# Editing a nanobody against a Vibrio HPt domain-containing protein

The target was an HPt domain-containing protein from Vibrio.

Target sequence: MIDLTHFWNAADHDPVLAQQLAEMYIDTVQQTAAQVDDALNNDDRHMICELVHRLKGSTAILGFSQQQSTLDELYQYSKSATMIELTSMPHDIQTLLSPILDRLRREFTE

Starting nanobody, numbered sequentially along the chain: QVQLVESGGGLVQVGGSLRLSCVVSGSILSLSIMGWYRQAPGKRREMVADILTDGTTDYAGSVKGRFTISRDNAKKTSYLQMNNVKPEDTGVYYCRLLSTGVYWGQGTQVTVSS

Folding the sequences together gives this model.
Amino acid sequence: MIDLTHFWNAADHDPVLAQQLAEMYIDTVQQTAAQVDDALNNDDRHMICELVHRLKGSTAILGFSQQQSTLDELYQYSKSATMIELTSMPHDIQTLLSPILDRLRREFTE
Amino acid sequence: QVQLVESGGGLVQVGGSLRLSCVVSGSILSLSIMGWYRQAPGKRREMVADILTDGTTDYAGSVKGRFTISRDNAKKTSYLQMNNVKPEDTGVYYCRLLSTGVYWGQGTQVTVSS
Repeated sequence: MIDLTHFWNAADHDPVLAQQLAEMYIDTVQQTAAQVDDALNNDDRHMICELVHRLKGSTAILGFSQQQSTLDELYQYSKSATMIELTSMPHDIQTLLSPILDRLRREFTE
Repeated sequence: QVQLVESGGGLVQVGGSLRLSCVVSGSILSLSIMGWYRQAPGKRREMVADILTDGTTDYAGSVKGRFTISRDNAKKTSYLQMNNVKPEDTGVYYCRLLSTGVYWGQGTQVTVSS
């Protein structure tokens, strides 16, 4: 079960801001996975690294520290793995973060 | 050092069942993804199923309803239960771990015969 204590702190306990941050994060995760897929198609390692690094930062700021730790491992992986090995990365992002997305959707969008 | 040891591959008849196991030796993060990939001759390795520490799963569309992934966190083991197998399921199956890095097993052959 995803703990939202730090997420509420990031939202300053403001329900309107919490809903906005939740919607932004859900969109960010989905867009990032798609953008990593595009970067893979273009052999653009630099873009993959930057996208994963930004996603790690966003995840950390919202207080999801376990996912942040595994995203850091994905980030390190993106810097050195072959482009073929990185083809799993969009799926890895979605699988790792789907519990957060599901929890935020239940709490703030339905 | 992290190592992944697969077992359970082999020959299975169309419509039959087979269970693959993958044991992880070494340290893993408390939040990790265990998974199974497969590669048929002349094709790219594709995801089959994966499972997060909390039991969250995802499946390739071609195996949904037929394959089930599970994990035992205490034993650091993942399982792939393959039911109602089809000729298209033939290939080398690799277990995979995303934890302190990305690790792969050696691969185990699954051959579906009519």

Every structure here, and every gain, loss or lack of change, was estimated by computation rather than measured.

Step 1. S30V, L31V and V102E were made together in the starting nanobody, the first reference. Its Ser30 hydrogen-bonded to target Gln66, Leu31 lay against target Gln66, Gln67 and Leu96, and Val102 touched target Tyr77. The trio came out far behind in the prediction. No reliable binding pose emerged, and no single edit could be blamed.

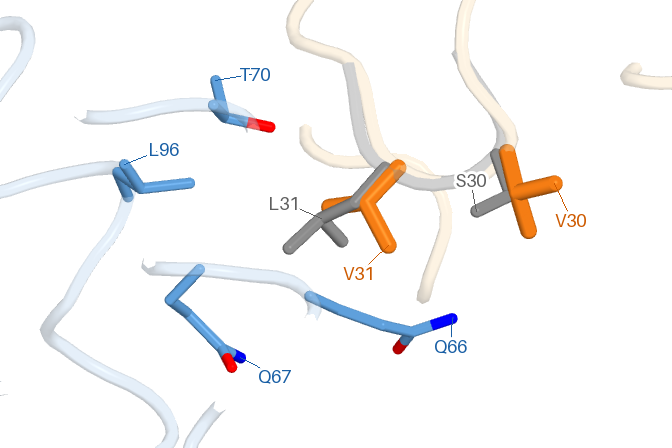
L31V and S30V overlaid on the earlier pose near target Gln66, Gln67, Thr70 and Leu96, with old side chains gray, new ones orange and target residues blue. Dashes in these pictures mark polar contacts in a single prediction; the text counts only contacts that most of the models share.

Step 2. L98G removed a CDR3 side chain that rested on target Thr70, Leu74 and Asp92. This was predicted to destabilize the complex severely. The nanobody could not be placed with confidence, perhaps because glycine left a gap and loosened the loop.

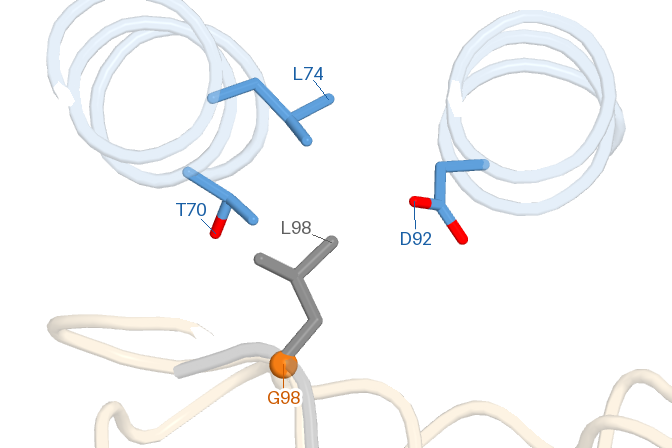
L98G overlaid on the earlier pose, with target Thr70, Leu74 and Asp92.

Step 3. V102A shortened the CDR3 residue touching target Tyr77. The variant came out behind in the prediction. Alanine still reached the ring but probably covered less of it, and hydrogen bonds to target Gln66 and His91 were lost elsewhere.

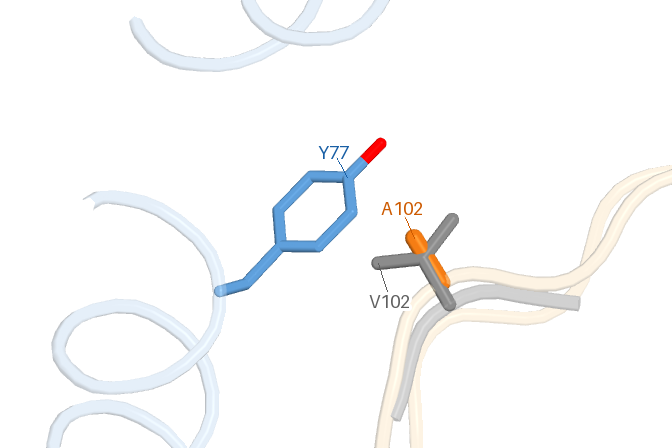
V102A beside target Tyr77.

Step 4. L31Y and D50Q replaced the CDR1 leucine on target Gln66, Gln67 and Leu96, and a CDR2 aspartate that hydrogen-bonded to target His91 and Thr95, close to Asp92. The pair came out ahead in the prediction and became the reference. Tyr31 lost the contact with target Leu96, while Gln50 bonded to target Thr95 and the His91 backbone. A neutral amide plausibly preserved hydrogen bonding while ending the repulsion between two aspartates.

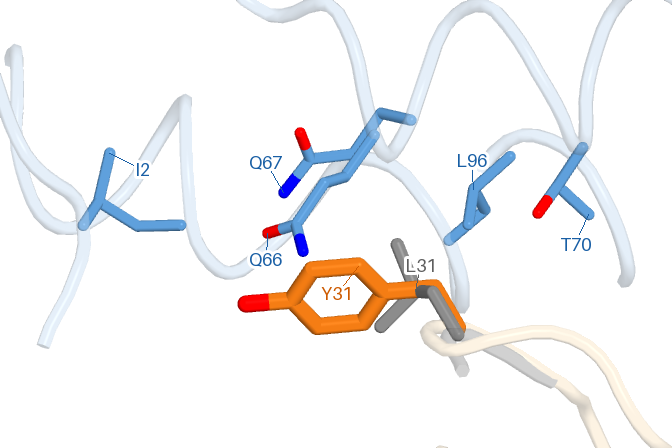
L31Y among target Gln66, Gln67, Thr70 and Leu96.

Step 5. Q50D put aspartate back in place of the glutamine bonded to target His91 and Thr95. The prediction left this variant far behind. Asp50 bonded to target His91 but again sat near the negative Asp92, supporting charge repulsion as the explanation.

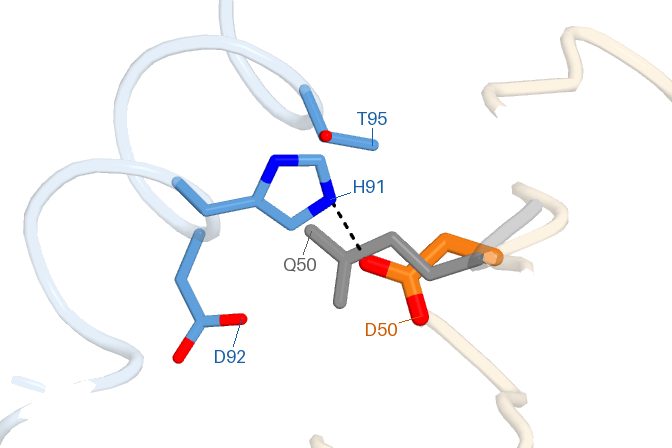
Q50D with target His91, Asp92 and Thr95.

Step 6. L52Y enlarged a CDR2 leucine lying across target Thr95, Leu96 and Pro99. A large destabilization was predicted. There was no dependable pose, possibly because the rigid ring fitted poorly against this stretch of helix.

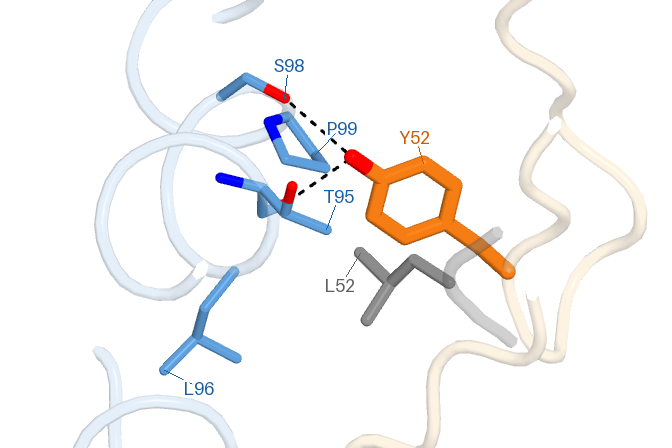
L52Y near target Thr95, Leu96, Ser98 and Pro99.

Step 7. L98K introduced a positive charge where leucine met target Thr70, Leu74 and Asp92. It fell far behind in the prediction, with no convincing placement on the target. Even with an aspartate nearby, burying a charge in the leucine's place was probably costly.

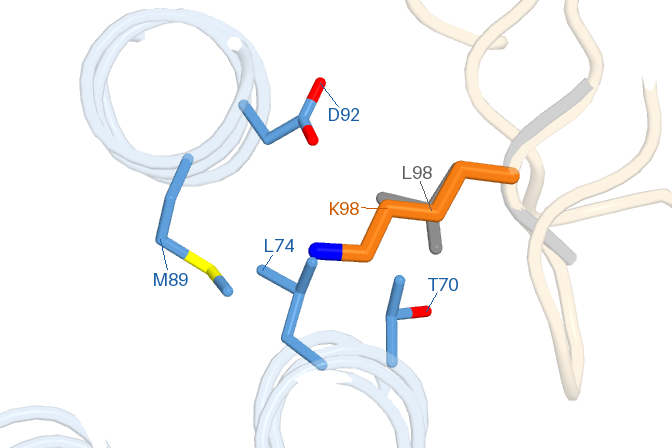
L98K overlaid on the earlier pose, with target Thr70, Leu74, Met89 and Asp92.

Step 8. Y31L restored leucine where tyrosine touched target Gln66 and Gln67. The edit was predicted to stabilize the complex and was kept. Leu31 regained target Leu96, likely a better nonpolar fit, and binder Gln50 added a hydrogen bond to target Asp92. The new reference differed from the start only by D50Q, isolating that edit as a gain.

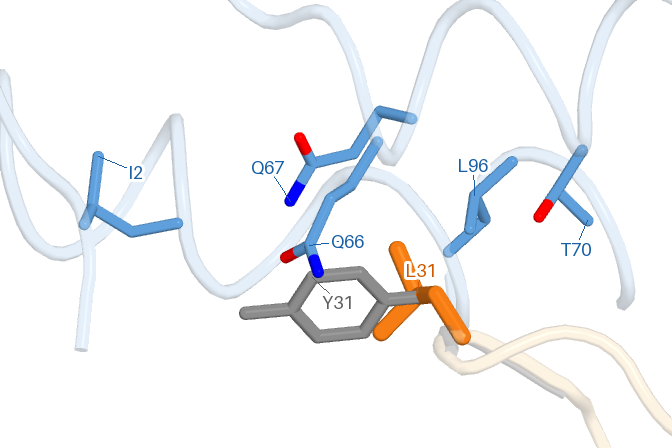
Y31L among target Gln66, Gln67, Thr70 and Leu96.

Step 9. L29Y, I33V and G101P came together. Binder Ile33 contacted target Asp92 and Thr95, Leu29 grazed target Thr70 and Glu73, and Gly101 only brushed that glutamate. The set was predicted to destabilize the complex greatly. Lost packing or a proline-distorted loop could have been responsible, but there was no trustworthy pose to distinguish them.

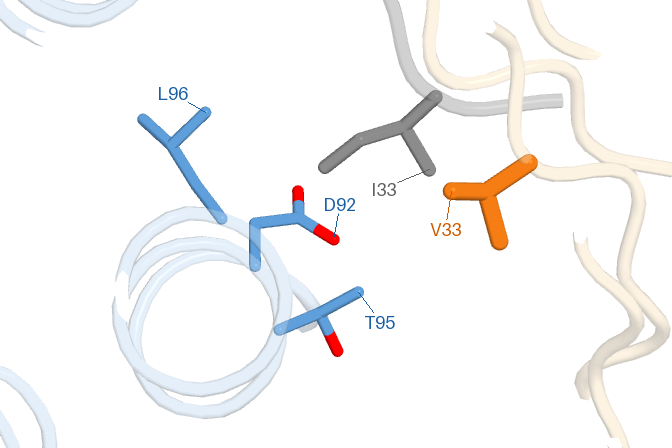
I33V beside target Asp92, Thr95 and Leu96.

Step 10. R96N replaced a CDR3 arginine that hydrogen-bonded to target Ser88 and formed a salt bridge with target Asp92. In the prediction it came out far behind. Asn96 kept the hydrogen bond but lost the bridge, and three hydrogen bonds disappeared elsewhere. New bonds from binder Val102 and Trp104 to target Tyr77 and Glu85 apparently did not compensate.

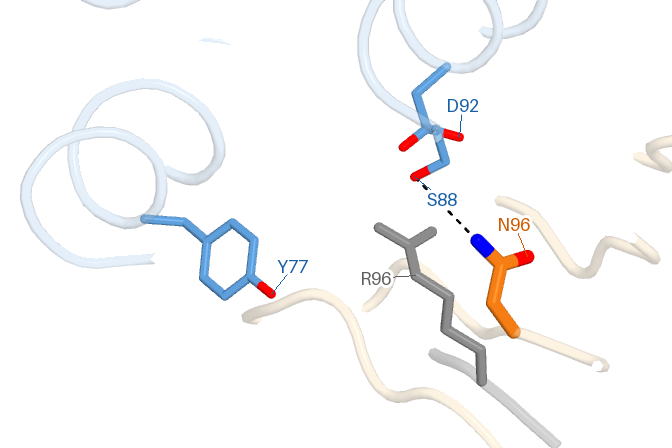
R96N with target Tyr77, Ser88 and Asp92.

Step 11. V102I added one carbon to the valine against target Tyr77. This was predicted to destabilize the complex. Isoleucine touched the same ring and gained no new partner, so the contacts did not explain the decline.

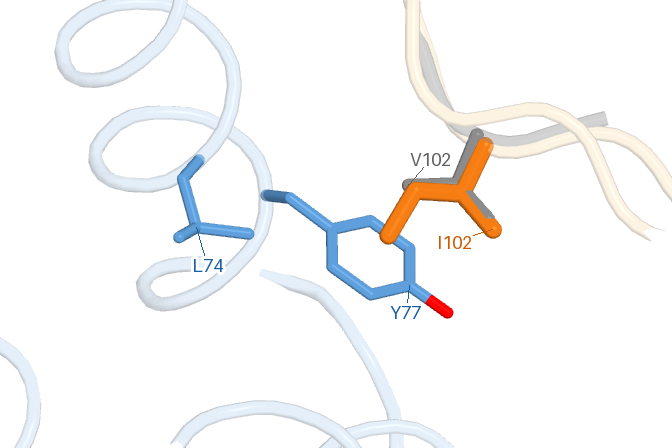
V102I near target Leu74 and Tyr77.

Step 12. R96N, T100K and V102I were combined in CDR3, replacing the arginine bonded to target Ser88 and Asp92, a threonine skimming target Glu73, and the valine on target Tyr77. The combination came out ahead in the prediction and became the reference. Asn96 bonded to target Ser88, and Lys100 lay against target Glu73. Ile102 now reached target Leu74, Tyr77 and Leu86, with a backbone hydrogen bond to the tyrosine. In the framework, Arg44 engaged target Asn41, and Trp104 met target Glu85 and Thr87. Two of these edits had lost on their own, which suggested cooperation, although T100K was never tested alone.

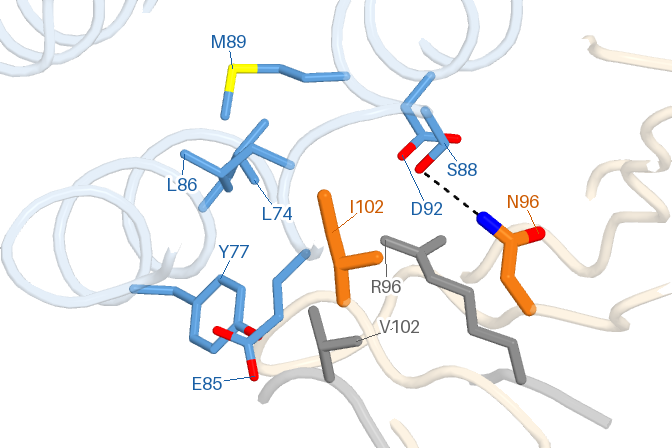
V102I and R96N with target Leu74, Tyr77, Leu86, Ser88 and Asp92.

Step 13. I33K placed lysine where a CDR1 isoleucine now touched target Asp92, Thr95 and Leu96. The predicted result was a strongly destabilized complex. Lys33 formed a salt bridge with target Asp92, but the pose shifted and binder Leu31 lost target Gln66 and Gln67. The charge pair seemingly cost more in packing than it returned.

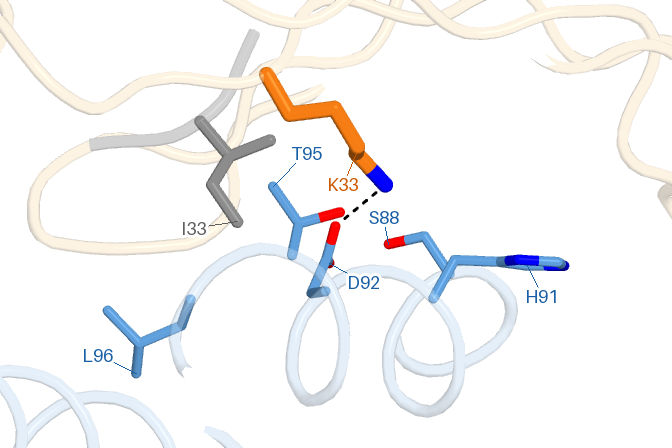
I33K near target His91, Asp92, Thr95 and Leu96.

Step 14. L98I exchanged the leucine on target Asp92 for its isomer. The variant trailed far behind in the prediction, and its pose was uncertain. Isoleucine branches closer to the backbone, so this site probably depended on shape as well as hydrophobicity.

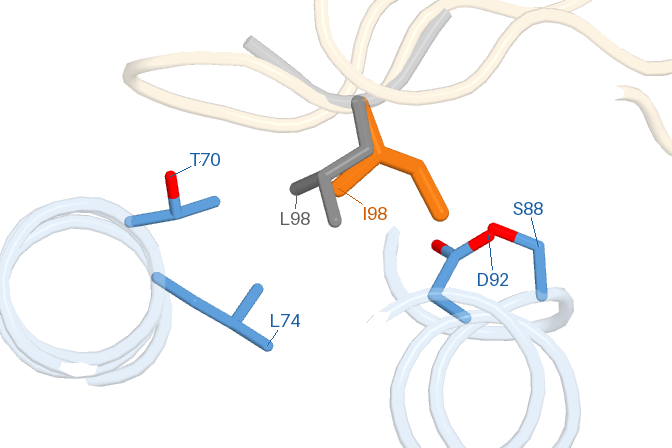
L98I overlaid on the earlier pose, with target Thr70, Leu74, Ser88 and Asp92.

Step 15. L31D put an acid in place of the leucine against target Gln66, Gln67 and Leu96. It came out behind in the prediction. Asp31 made only a hydrogen bond to target Gln66, likely too little to replace the lost packing.

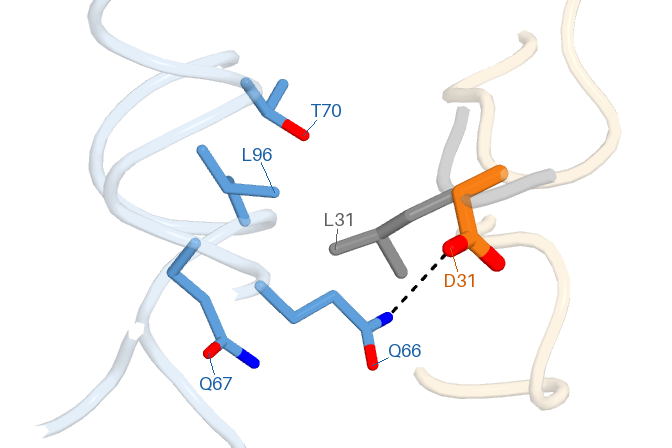
L31D with target Gln66, Gln67, Thr70 and Leu96.

Step 16. L31F, L52R and S99D changed all three CDRs. Binder Leu31 had touched target Gln66, Gln67 and Leu96, Leu52 had covered target Leu96 and Pro99, and Ser99 had scarcely reached target Glu73. Together the edits were predicted to destabilize the complex sharply. Phe31 retained only target Leu96, Arg52 met target Pro99 and Thr95, bonding to the latter's backbone, and Asp99 had no consistent partner. Disturbed packing may have contributed, but the effects could not be separated.

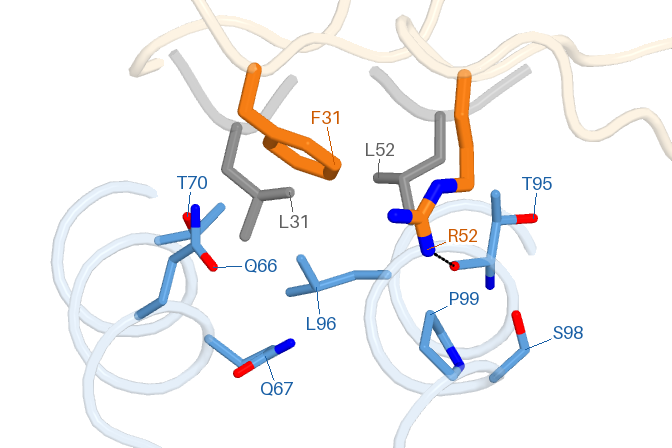
L52R and L31F with target Gln66, Gln67, Thr95, Leu96 and Pro99.

Step 17. L31I, Q50D and I102V altered that same CDR1 leucine, the glutamine bonded to target Asp92 and Thr95, and the isoleucine spanning target Leu74, Tyr77 and Leu86. The prediction put this set far behind. Ile31 made no lasting contact, Asp50 again faced target Asp92, and Val102 kept only target Tyr77. Repulsion and thinner packing probably added up.

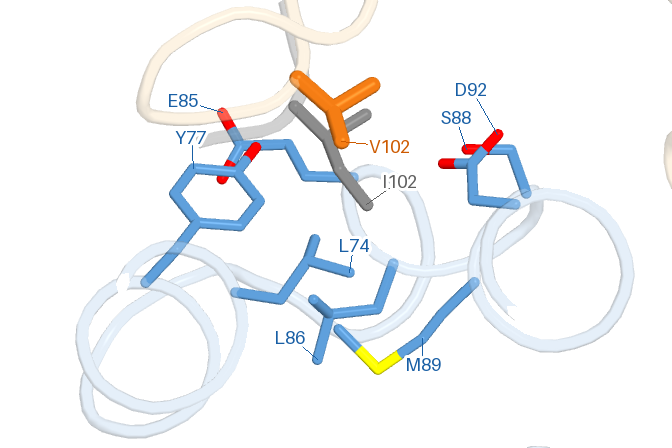
I102V near target Leu74, Tyr77 and Leu86.

Step 18. L29S made a small polar residue of a CDR1 leucine that only grazed target Glu73. It was predicted to stabilize the complex and joined the reference. Ser29 made the same marginal contact, so the interface offered no clear reason, though serine may have better suited a position with little to pack against.

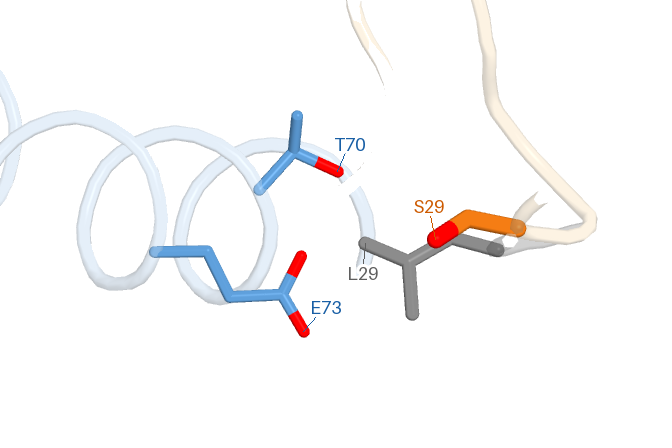
L29S beside target Thr70 and Glu73.

Step 19. I102M substituted a flexible, unbranched side chain for the isoleucine on target Leu74, Tyr77 and Leu86. It came out far behind in the prediction. Met102 held the tyrosine but lost both leucines, and binder Trp104 lost target Thr87. Although binder Leu98 regained target Thr70 and Leu74, methionine apparently filled this patch less well.

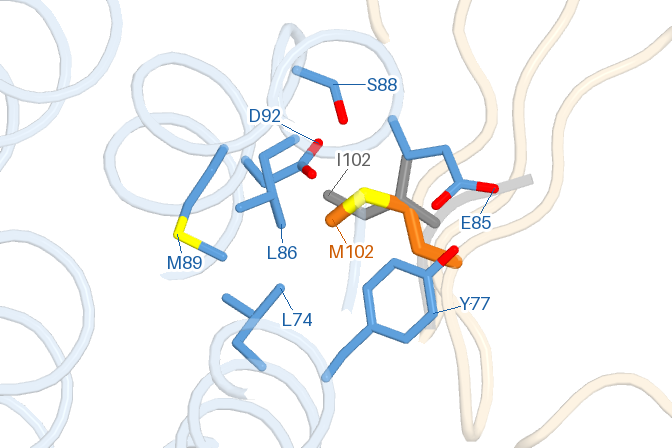
I102M with target Leu74, Tyr77 and Leu86.

The best design was the reference from step 18, carrying L29S, D50Q, R96N, T100K and V102I. It came out far ahead of the start in the prediction, with a confidently modelled interface.

Final sequence: QVQLVESGGGLVQVGGSLRLSCVVSGSISSLSIMGWYRQAPGKRREMVAQILTDGTTDYAGSVKGRFTISRDNAKKTSYLQMNNVKPEDTGVYYCNLLSKGIYWGQGTQVTVSS

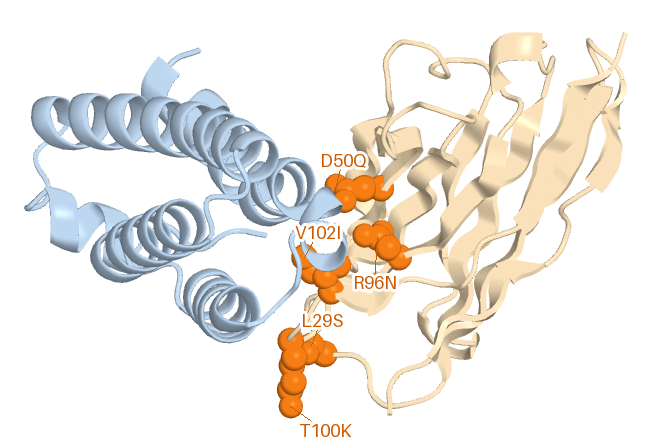
The whole final complex, with the target pale blue, the nanobody pale orange and side chains that differ from the start as orange spheres.

Against this helical surface, the predictions favored aliphatic side chains of particular shapes: binder Leu31 on target Gln66, Gln67 and Leu96, Ile33 on target Asp92, Thr95 and Leu96, Leu52 on target Leu96 and Pro99, and Leu98 on target Asp92. At binder position 50 they preferred a neutral glutamine that could hydrogen-bond to target Asp92 and Thr95, and at the peripheral position 29, serine over leucine.

In CDR3, they favored Asn96, Lys100 and Ile102 as a set, meeting target Ser88, Glu73 and the nonpolar patch around Tyr77, respectively. Framework residues Tyr37, Met47 and Trp104 completed the interface between target Glu85 and His91. The changes to avoid in the binder, according to the predictions, were an acid at 31 or 50, lysine at 33 or 98, tyrosine at 52, methionine at 102, and removing or reshaping the side chain of Leu98.